Swaps in an antibody against co-chaperonin GroES

The target is co-chaperonin GroES from an uncultured virus, possibly just one domain of it: MADAKLDFQPYGGWVILPNPAAKKRESGIILEDDVANKLRTNVLEVLAVGPDCRQTQVGDTVMVDPSSEAMIVHINEVSYLFVNEFQILGKF

The starting antibody Fv, with each chain numbered sequentially: VH: QVQLVESGGGLVKPGGSLRLSCAASGFDFNYDGMTWIRQAPGQGLEWVSYIIGSGTATYYADSVKGRFTISRDNAKNSLFLQMNSLRVEDTAVYYCARFDYARRSLVWGQGTTVTVSS VL: DIQMTQSPSSLSASVGDRVTITCRASQSILIFLNWYQQKPGKAPKLLIYAADTLESGVPSRFSGSGSGTDFTLTISSLQPEDFATYYCQQGIRFRVLTFGQGTRLEIK

This is the structural model for those sequences.
């Protein structure tokens, strides 16, 4: 039995993050806007890193600069956020 | 509605093996990290293992490292825990849980009981 | 690892009492603190997430507060169904989940 995994290796200093705002749930659970704002959508788990990332590893919980625009990329119809490591303020 | 149903628990002798399964429904399994948490009789909750939603990394508590293997099959919406070289202290109810990235909280299954006894 | 310390470890109270349970993290977890209720033979049930947000269907007598390292769960007027064990859990690091040791709330 093979484990599923993200079939995409980012280049350079790119970091792949989940996109919870675009995530559709089969259960119908939808967060209200005020709850979503409280949950700080800029604190995210790292799913993949490019070879030039120096301080960021898969599985880290990072804080992304909230003033930065994250690039939305679809891979196999799943929506992800792409940021550069320079857009990451730190990790927990 | 999110549902997680564990199976594969039972009675096994020390040194034996079991494979736990968790069938998931009601959410996009490909996004969320999945975890196993156990609770020994009369004891608190103990994290066992985690697999990231992308499947690219796995993590284990020191007490099970080298003996347990977490895996997922996203096509079948299933999570697994292969438990080898079982010890009496592995006796517990094992919960499958989804880590909901949006709420940053756990959604729990009902648990499956593993008893390791001579 | 982020250690979670709950206090008290057990508590006896009467129906109608106000109860407060505390949880302390060994480092800041921002607001990412969850509270679960567990009754014997059952899986834990989410009560509160993001420190103070009630899960759907949870009675308003439950409330949470705190940020950073210090968090509190309060039950304003205990009901018979509230006698259970309560756990806090940090939701900031997924790969090494940590729980408080639990607080057993018993009827007096």
């Amino acid at each position: 039995m093979a484990d599923a995994k993200l079939d995409f290796q980012p280049y350079g200093g790119w970091v792949i993050l989940p996109n919870p705002a675009a995530k559709k749930r089969e259960s119908g659970i939808i967060l209200e806007d005020d709850v979503a704002n409280k949950l700080r959508t800029n604190v995210l788990e790292v799913l993949a890193v490019g070879p030039d990332c120096r301080q960021t590893q898969v599985g880290d919980t990072v804080m992304v600069d909230p003033s930065s625009e994250a690039m939305i990329v679809h891979i196999n119809e799943v929506s992800y956020l792409f940021v550069n490591e320079f857009q990451i303020l730190g990790k927990f | 509605q999110v549902q997680l149903v564990e199976s594969g628990g039972g009675l096994v002798k020390p040194g034996g093996s079991l494979r736990l399964s968790c069938a998931a429904s009601g959410f996009d399994f490909n996004y969320d990290g999945m975890t196993w948490i156990r609770q020994a009789p009369g004891q608190g909750l103990e994290w066992v293992s985690y697999i990231i939603g992308s499947g690219t990394a796995t993590y284990y508590a020191d007490s099970v490292k080298g003996r347990f293997t977490i895996s997922r099959d996203n096509a079948k919406n299933s999570l697994f825990l292969q438990m080898n070289s079982l010890r009496v202290e592995d006796t517990a109810v094992y919960y499958c849980a989804r880590f909901d990235y949006a709420r940053r909280s756990l959604v729990w299954g009902q648990g499956t009981t593993v008893t390791v006894s001579s | 690892d982020i250690q979670m310390t709950q206090s008290p470890s057990s508590l006896s109270a009467s129906v109608g009492d106000r109860v407060t349970i505390t949880c302390r993290a060994s480092q800041s977890i921002l607001i990412f603190l969850n509270w679960y209720q567990q009754k014997p033979g059952k899986a834990p049930k989410l009560l509160i997430y993001a420190a103070d947000t009630l899960e759907s269907g949870v009675p308003s007598r439950f409330s949470g507060s705190g940020s950073g390292t210090d968090f509190t769960l309060t039950i304003s007027s205990l009901q018979p169904e509230d006698f259970a064990t309560y756990y806090c859990q940090q939701g900031i690091r997924f790969r090494v989940l940590t729980f408080g040791q639990g607080t057993r709330l018993e009827i007096k």

None of these binders was made or assayed, so all structures and binding effects are predictions.

Q: What happens when heavy Ala102 to Leu is paired with light Phe94 to Pro?

A: The pair is predicted to be helpful, and this mutant becomes the baseline. Heavy Ala102 touches only target Leu31, while the longer Leu also reaches target Lys23 and Leu39. Light Pro94 rests against target Glu45, as Phe did. Fuller nonpolar packing may explain the gain, but neither swap is tried alone.

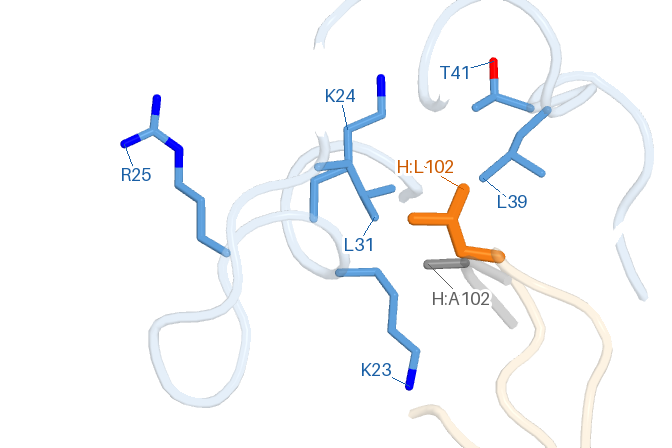
Heavy Ala102 to Leu near target Lys23, Leu31 and Leu39, with the old side chain gray, the new one orange and the target blue. In every panel, a dashed line is a polar contact in that particular model; the description keeps to bonds found in a majority of the models.

Q: How does light Arg93 to Lys fare?

A: It is predicted to be harmless, and the baseline stays. Arg hydrogen-bonds to the backbone of target Phe92, whereas Lys lies against that residue. Keeping a long, positive side chain may be enough here.

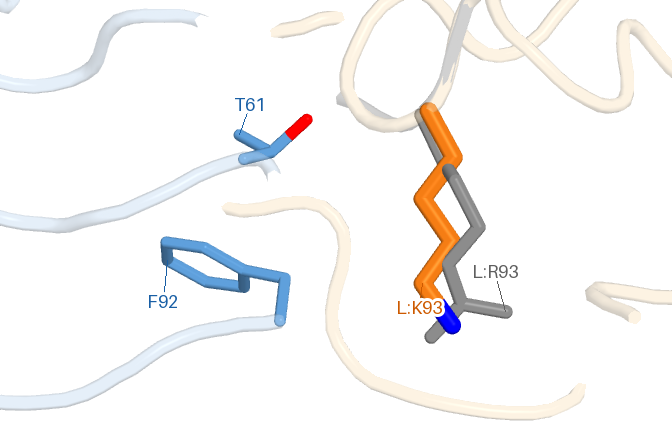
Light Arg93 to Lys beside target Thr61 and Phe92.

Q: What does heavy Asn30 to Arg do?

A: This swap is predicted to be neutral and is not adopted. Asn sits against target Val78, while Arg only grazes Val78 and Asn76, so its extra length finds little use in this mutant.

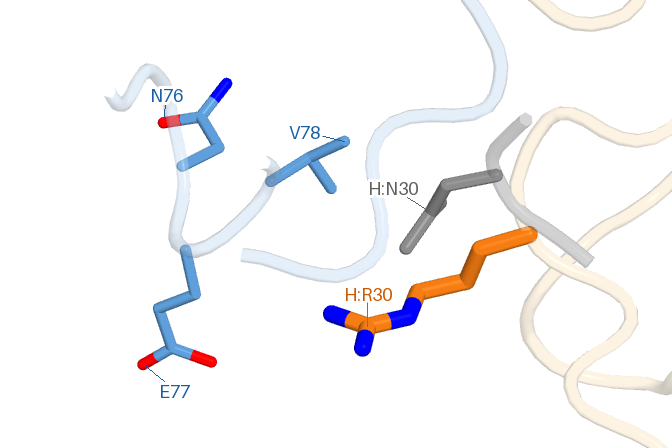
Heavy Asn30 to Arg beside target Asn76 and Val78.

Q: What comes of combining heavy Asp32 to Glu, heavy Leu102 to Ile and light Asp52 to Asn?

A: Together they are predicted to be harmless, leaving the baseline in place. Heavy Glu32 preserves the salt bridge to target Lys23. Heavy Ile102 still meets target Lys23, but exchanges Leu31 and Leu39 for Pro20. Light Asn52 turns a salt bridge with target Lys38 into a hydrogen bond. Each swap retains some of the old chemistry, which probably explains the tolerance.

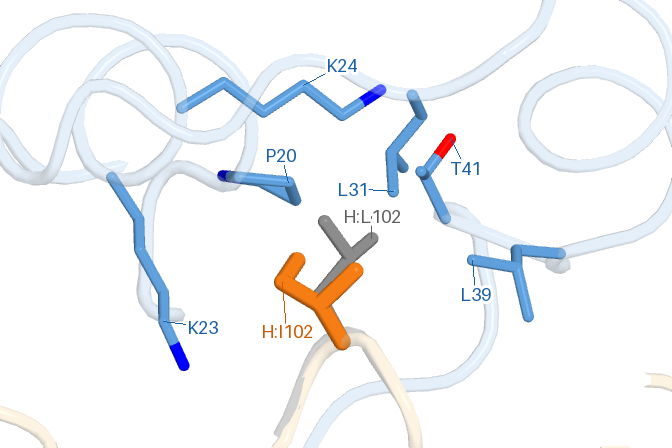
Heavy Leu102 to Ile among target Pro20, Lys23, Leu31 and Leu39.

Q: What is the effect of heavy Ser54 to Thr?

A: The swap is predicted to be harmless but brings no gain, so Ser stays. Thr still nestles against target Leu6 and Leu47, though Ser's hydrogen bonds to their backbones disappear. A new contact between heavy Thr56 and target Lys5 may partly compensate.

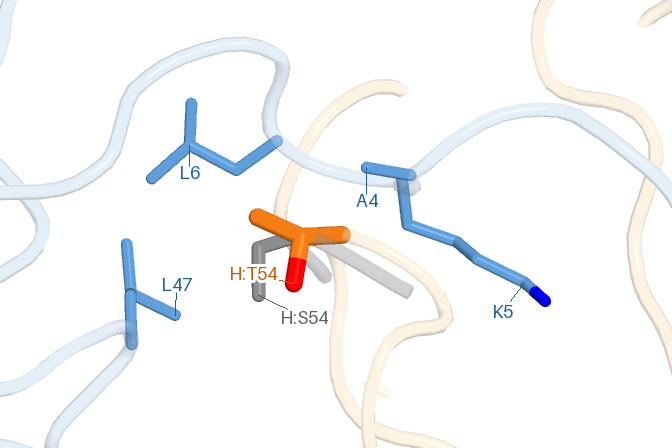
Heavy Ser54 to Thr near target Lys5, Leu6 and Leu47.

Q: How does a mutant with heavy Tyr31 to Gln, Asp32 to Ala and Arg104 to Ser compare?

A: It is predicted to be very harmful and is discarded. Heavy Gln31 keeps Tyr's contacts with target Pro18 and Val78, but Ala32 loses the salt bridge to target Lys23. Heavy Ser104 gives up Arg's packing and backbone hydrogen bond at target Val43, along with its salt bridge to Glu45. The binder also shifts position. Shortening both charged side chains plausibly removes anchors, though the blame cannot be divided.

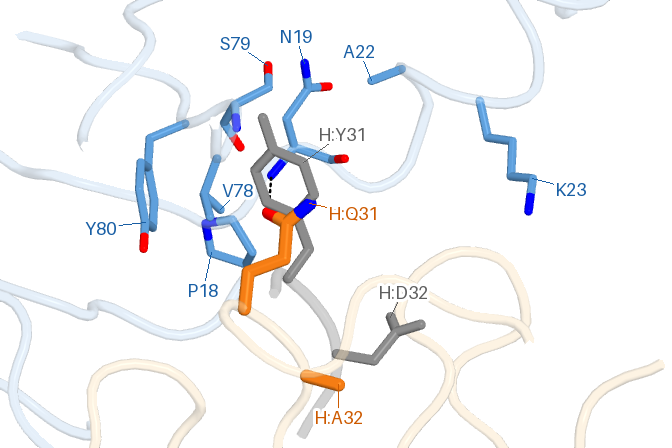
Heavy Tyr31 to Gln and Asp32 to Ala near target Pro18, Lys23 and Val78.

Q: What follows from heavy Arg104 to Leu with light Asp52 to Ser?

A: The combination is predicted to be harmful, so the baseline stands. Heavy Leu104 merely brushes target Val43, and its nonpolar side chain can replace neither Arg's hydrogen bond there nor the salt bridge to target Glu45. Light Ser52 loses hold of target Lys38. Either swap could be responsible.

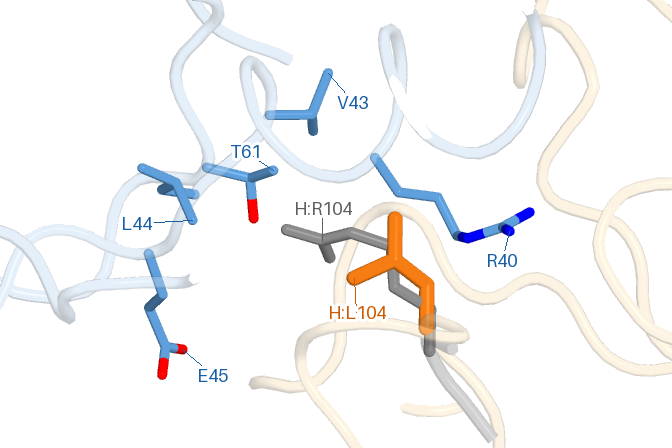
Heavy Arg104 to Leu beside target Val43 and Glu45.

Q: What happens with heavy Tyr101 to Lys plus light Phe32 to Gly?

A: This pair is predicted to be severely harmful and is dropped. In the baseline, heavy Tyr101 lies against target Pro18, Pro20, Lys23 and Leu44 and hydrogen-bonds to the Asn19 backbone, while light Phe32 leans on target Arg40. The mutant cannot be placed reliably on the target, so its contacts are unknown. Removing both aromatic rings may cost too much packing surface.

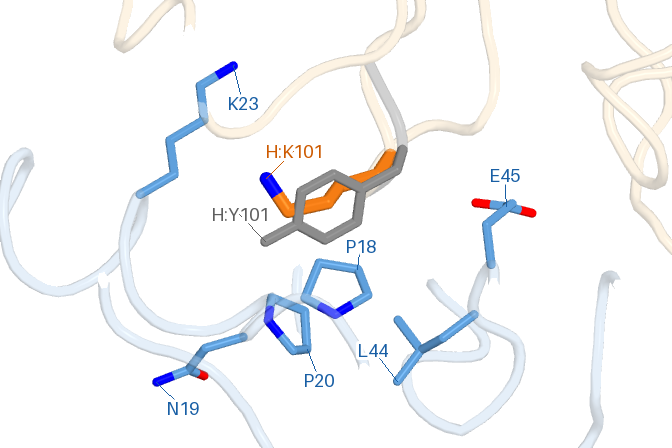
Heavy Tyr101 to Lys, with target Pro18, Asn19, Pro20, Lys23 and Leu44.

Q: How does heavy Tyr101 to Leu turn out?

A: Leu is predicted to be harmless, though Tyr is retained. The contacts with target Pro18, Pro20 and Lys23 survive, while those with Leu44 and the Asn19 backbone go. Nonpolar packing seems to matter more here than the hydrogen bond.

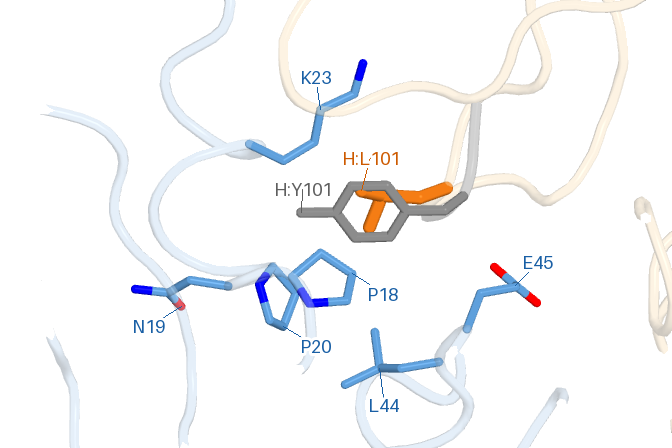
Heavy Tyr101 to Leu near target Pro18, Pro20 and Lys23.

Q: What does light Ile31 to Asp do?

A: It is predicted to be neutral, and the baseline is unchanged. Ile rests on target Lys38, whereas Asp only skims target Arg40 and forms no salt bridge. Light Arg95 also loses its bridge to target Asp60. The contacts do not explain why these losses cost so little.

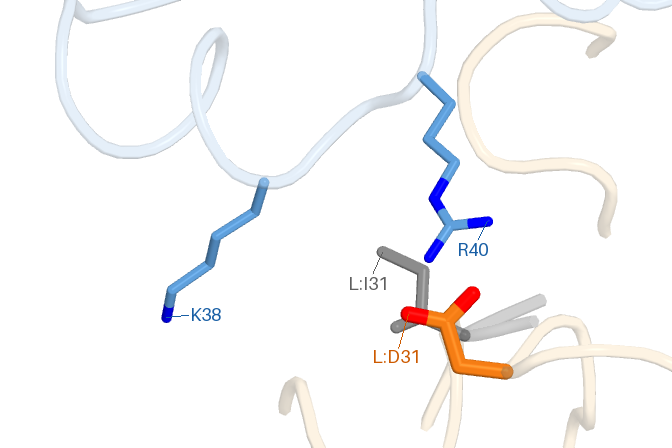
Light Ile31 to Asp near target Lys38 and Arg40.

Q: What results from heavy Phe27 to Asn, light Thr53 to Met and light Arg95 to Ser?

A: The trio is predicted to be harmless and is not carried forward. Heavy Asn27 has little of Phe's contact with target Glu26. Light Met53 stays on target Val35 and trades a hydrogen bond to Lys38 for packing. Light Ser95 loses Arg's hydrogen bond to the target Gly59 backbone and its salt bridge to Asp60. These interactions may be dispensable, unless the swaps offset one another.

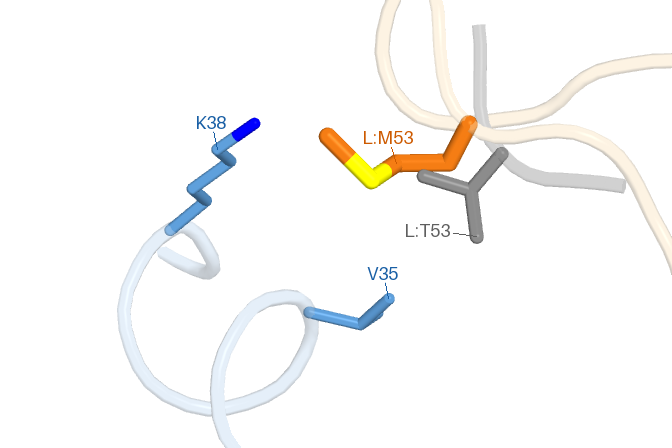
Light Thr53 to Met beside target Val35 and Lys38.

Q: What about heavy Tyr101 to Lys alone?

A: By itself it is predicted to be harmful, so Tyr remains. Of Tyr's target partners, Lys keeps only Pro18. Since Leu is tolerated, a positive charge probably suits this largely nonpolar patch beside target Lys23 poorly. The damage is milder than with light Phe32 to Gly added, suggesting that the light ring also contributes.

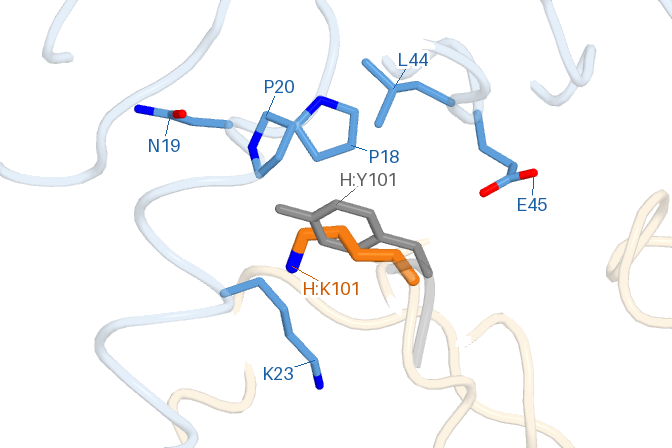
Heavy Tyr101 to Lys near target Pro18, Pro20 and Lys23.

Q: How do heavy Asn30 to Arg, Tyr31 to Glu and Arg104 to His fare together?

A: They are predicted to be helpful, and all three enter the baseline. Heavy Arg30 now lies against target Val78 and hydrogen-bonds to the Asn76 backbone. Heavy Glu31 abandons Tyr's broad packing and sits near the like charge of target Glu26. Heavy His104 preserves the packing and backbone hydrogen bond at target Val43. Its salt bridge to target Glu45 is gone, but heavy Tyr50 and Ile52 engage that residue. Arg30 alone was neutral, so the gain presumably depends on the other swaps or the combination.

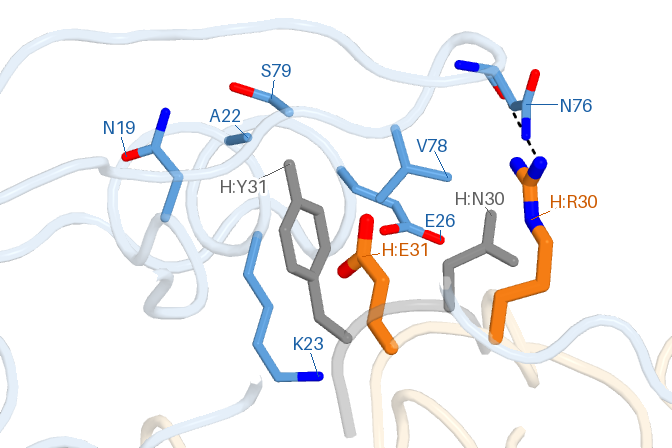
Heavy Tyr31 to Glu and Asn30 to Arg near target Glu26, Asn76 and Val78.

Q: What is the effect of heavy Arg103 to Lys?

A: This swap is predicted to be helpful and joins the baseline. Arg only grazes target Ile29, and Lys only grazes target Arg40. However, heavy Leu102 gains a hydrogen bond through its backbone to target Arg40, and heavy Asn74 gains one to the target Asp3 backbone. The benefit may be indirect, with the loop settling differently.

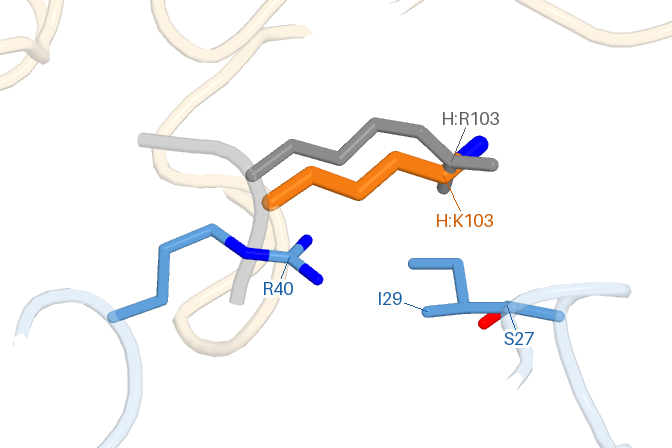
Heavy Arg103 to Lys near target Ile29 and Arg40.

Q: What comes of heavy Gly55 to Ala with light Phe32 to Trp?

A: The two are predicted to be harmful, and neither is kept. Heavy Ala55 presses on target Lys5, which Gly hardly reached. Light Trp32 stays on target Leu39 but exchanges Arg40 and Val43 for Thr41. The hydrogen bonds just gained by heavy Leu102 and Asn74 vanish. Added bulk at either position may disturb the fit.

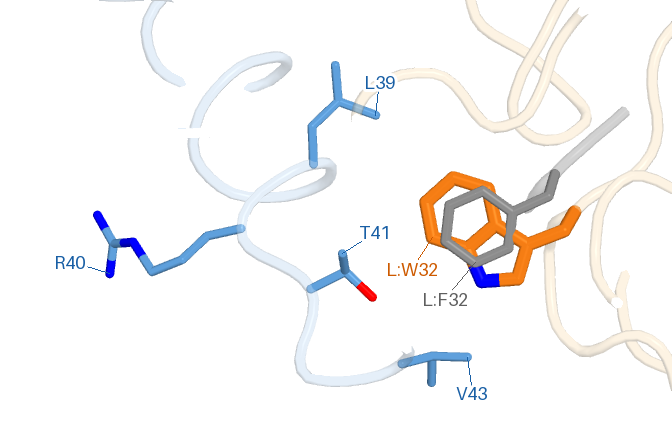
Light Phe32 to Trp among target Leu39, Arg40, Thr41 and Val43.

Q: How does heavy Glu31 to Gln compare?

A: Gln is predicted to be harmful, so Glu stays. The swap removes a like charge near target Glu26 and leaves only faint contact with target Lys23 and Val78. Relieving repulsion would normally help, so the contacts leave this result unexplained.

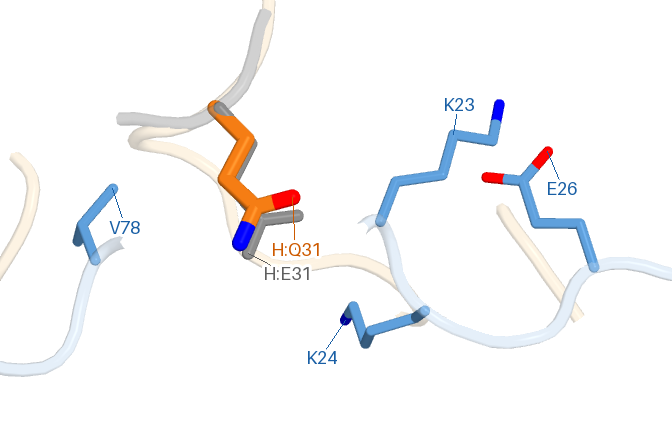
Heavy Glu31 to Gln near target Lys23, Glu26 and Val78.

Q: What happens with heavy Tyr101 to Ile and light Leu97 to Thr?

A: This mutant is predicted to be harmful and is set aside. In the current baseline, heavy Tyr101 touches target Pro18 and both packs against and hydrogen-bonds to Glu45. Ile keeps Pro18 and adds target Lys23 but loses Glu45, while heavy Asp100 loses its salt bridge to Lys23. Light position 97 has no lasting target contact with either residue. Leu at heavy 101 was tolerated earlier, so Ile's shape, the changed baseline or the light swap could each be the cause.

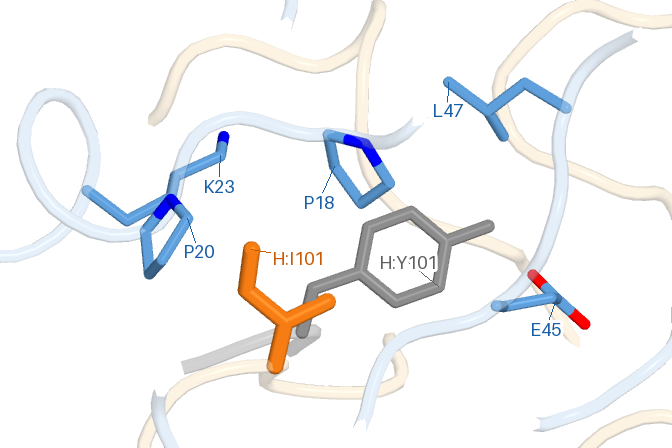
Heavy Tyr101 to Ile near target Pro18, Lys23 and Glu45.

The best design overall carries heavy Arg30, Glu31, Leu102, Lys103 and His104, plus light Pro94. It is predicted to be far better than the start, with a confidently modelled interface: VH: QVQLVESGGGLVKPGGSLRLSCAASGFDFREDGMTWIRQAPGQGLEWVSYIIGSGTATYYADSVKGRFTISRDNAKNSLFLQMNSLRVEDTAVYYCARFDYLKHSLVWGQGTTVTVSS VL: DIQMTQSPSSLSASVGDRVTITCRASQSILIFLNWYQQKPGKAPKLLIYAADTLESGVPSRFSGSGSGTDFTLTISSLQPEDFATYYCQQGIRPRVLTFGQGTRLEIK

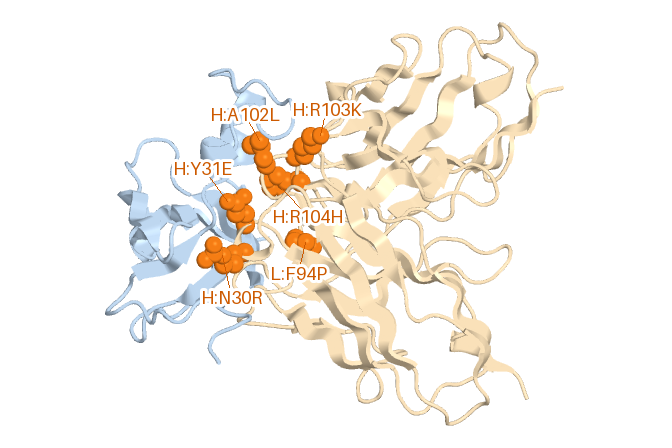
The final complex, with the target pale blue, the binder pale orange and side chains that differ from the start as orange spheres.

The predictions favor a binder that covers the target's nonpolar patches and hydrogen-bonds to its backbone. Heavy 101 suits Tyr against target Pro18 and Glu45, with Leu tolerated in an earlier baseline. Heavy 102 suits a branched nonpolar residue near target Pro20 and Leu31, and light 32 suits Phe against target Leu39, Arg40 and Val43. Heavy 104 appears to need a side chain, such as His or Arg, that can hydrogen-bond to the target Val43 backbone. An acid at heavy 32 pairs with target Lys23, while heavy Tyr50 and Ile52 cover target Glu45 and Leu47. Glu is favored over Gln at heavy 31, and Lys over Arg at heavy 103, although direct contacts explain neither preference.

The predictions argue against Lys at heavy 101 and Gln at heavy 31. More tentatively, because these swaps come only in combinations, they discourage Ala at heavy 32 or 55, Ile at heavy 101, Ser or Leu at heavy 104, Gly or Trp at light 32, Ser at light 52 and Thr at light 97.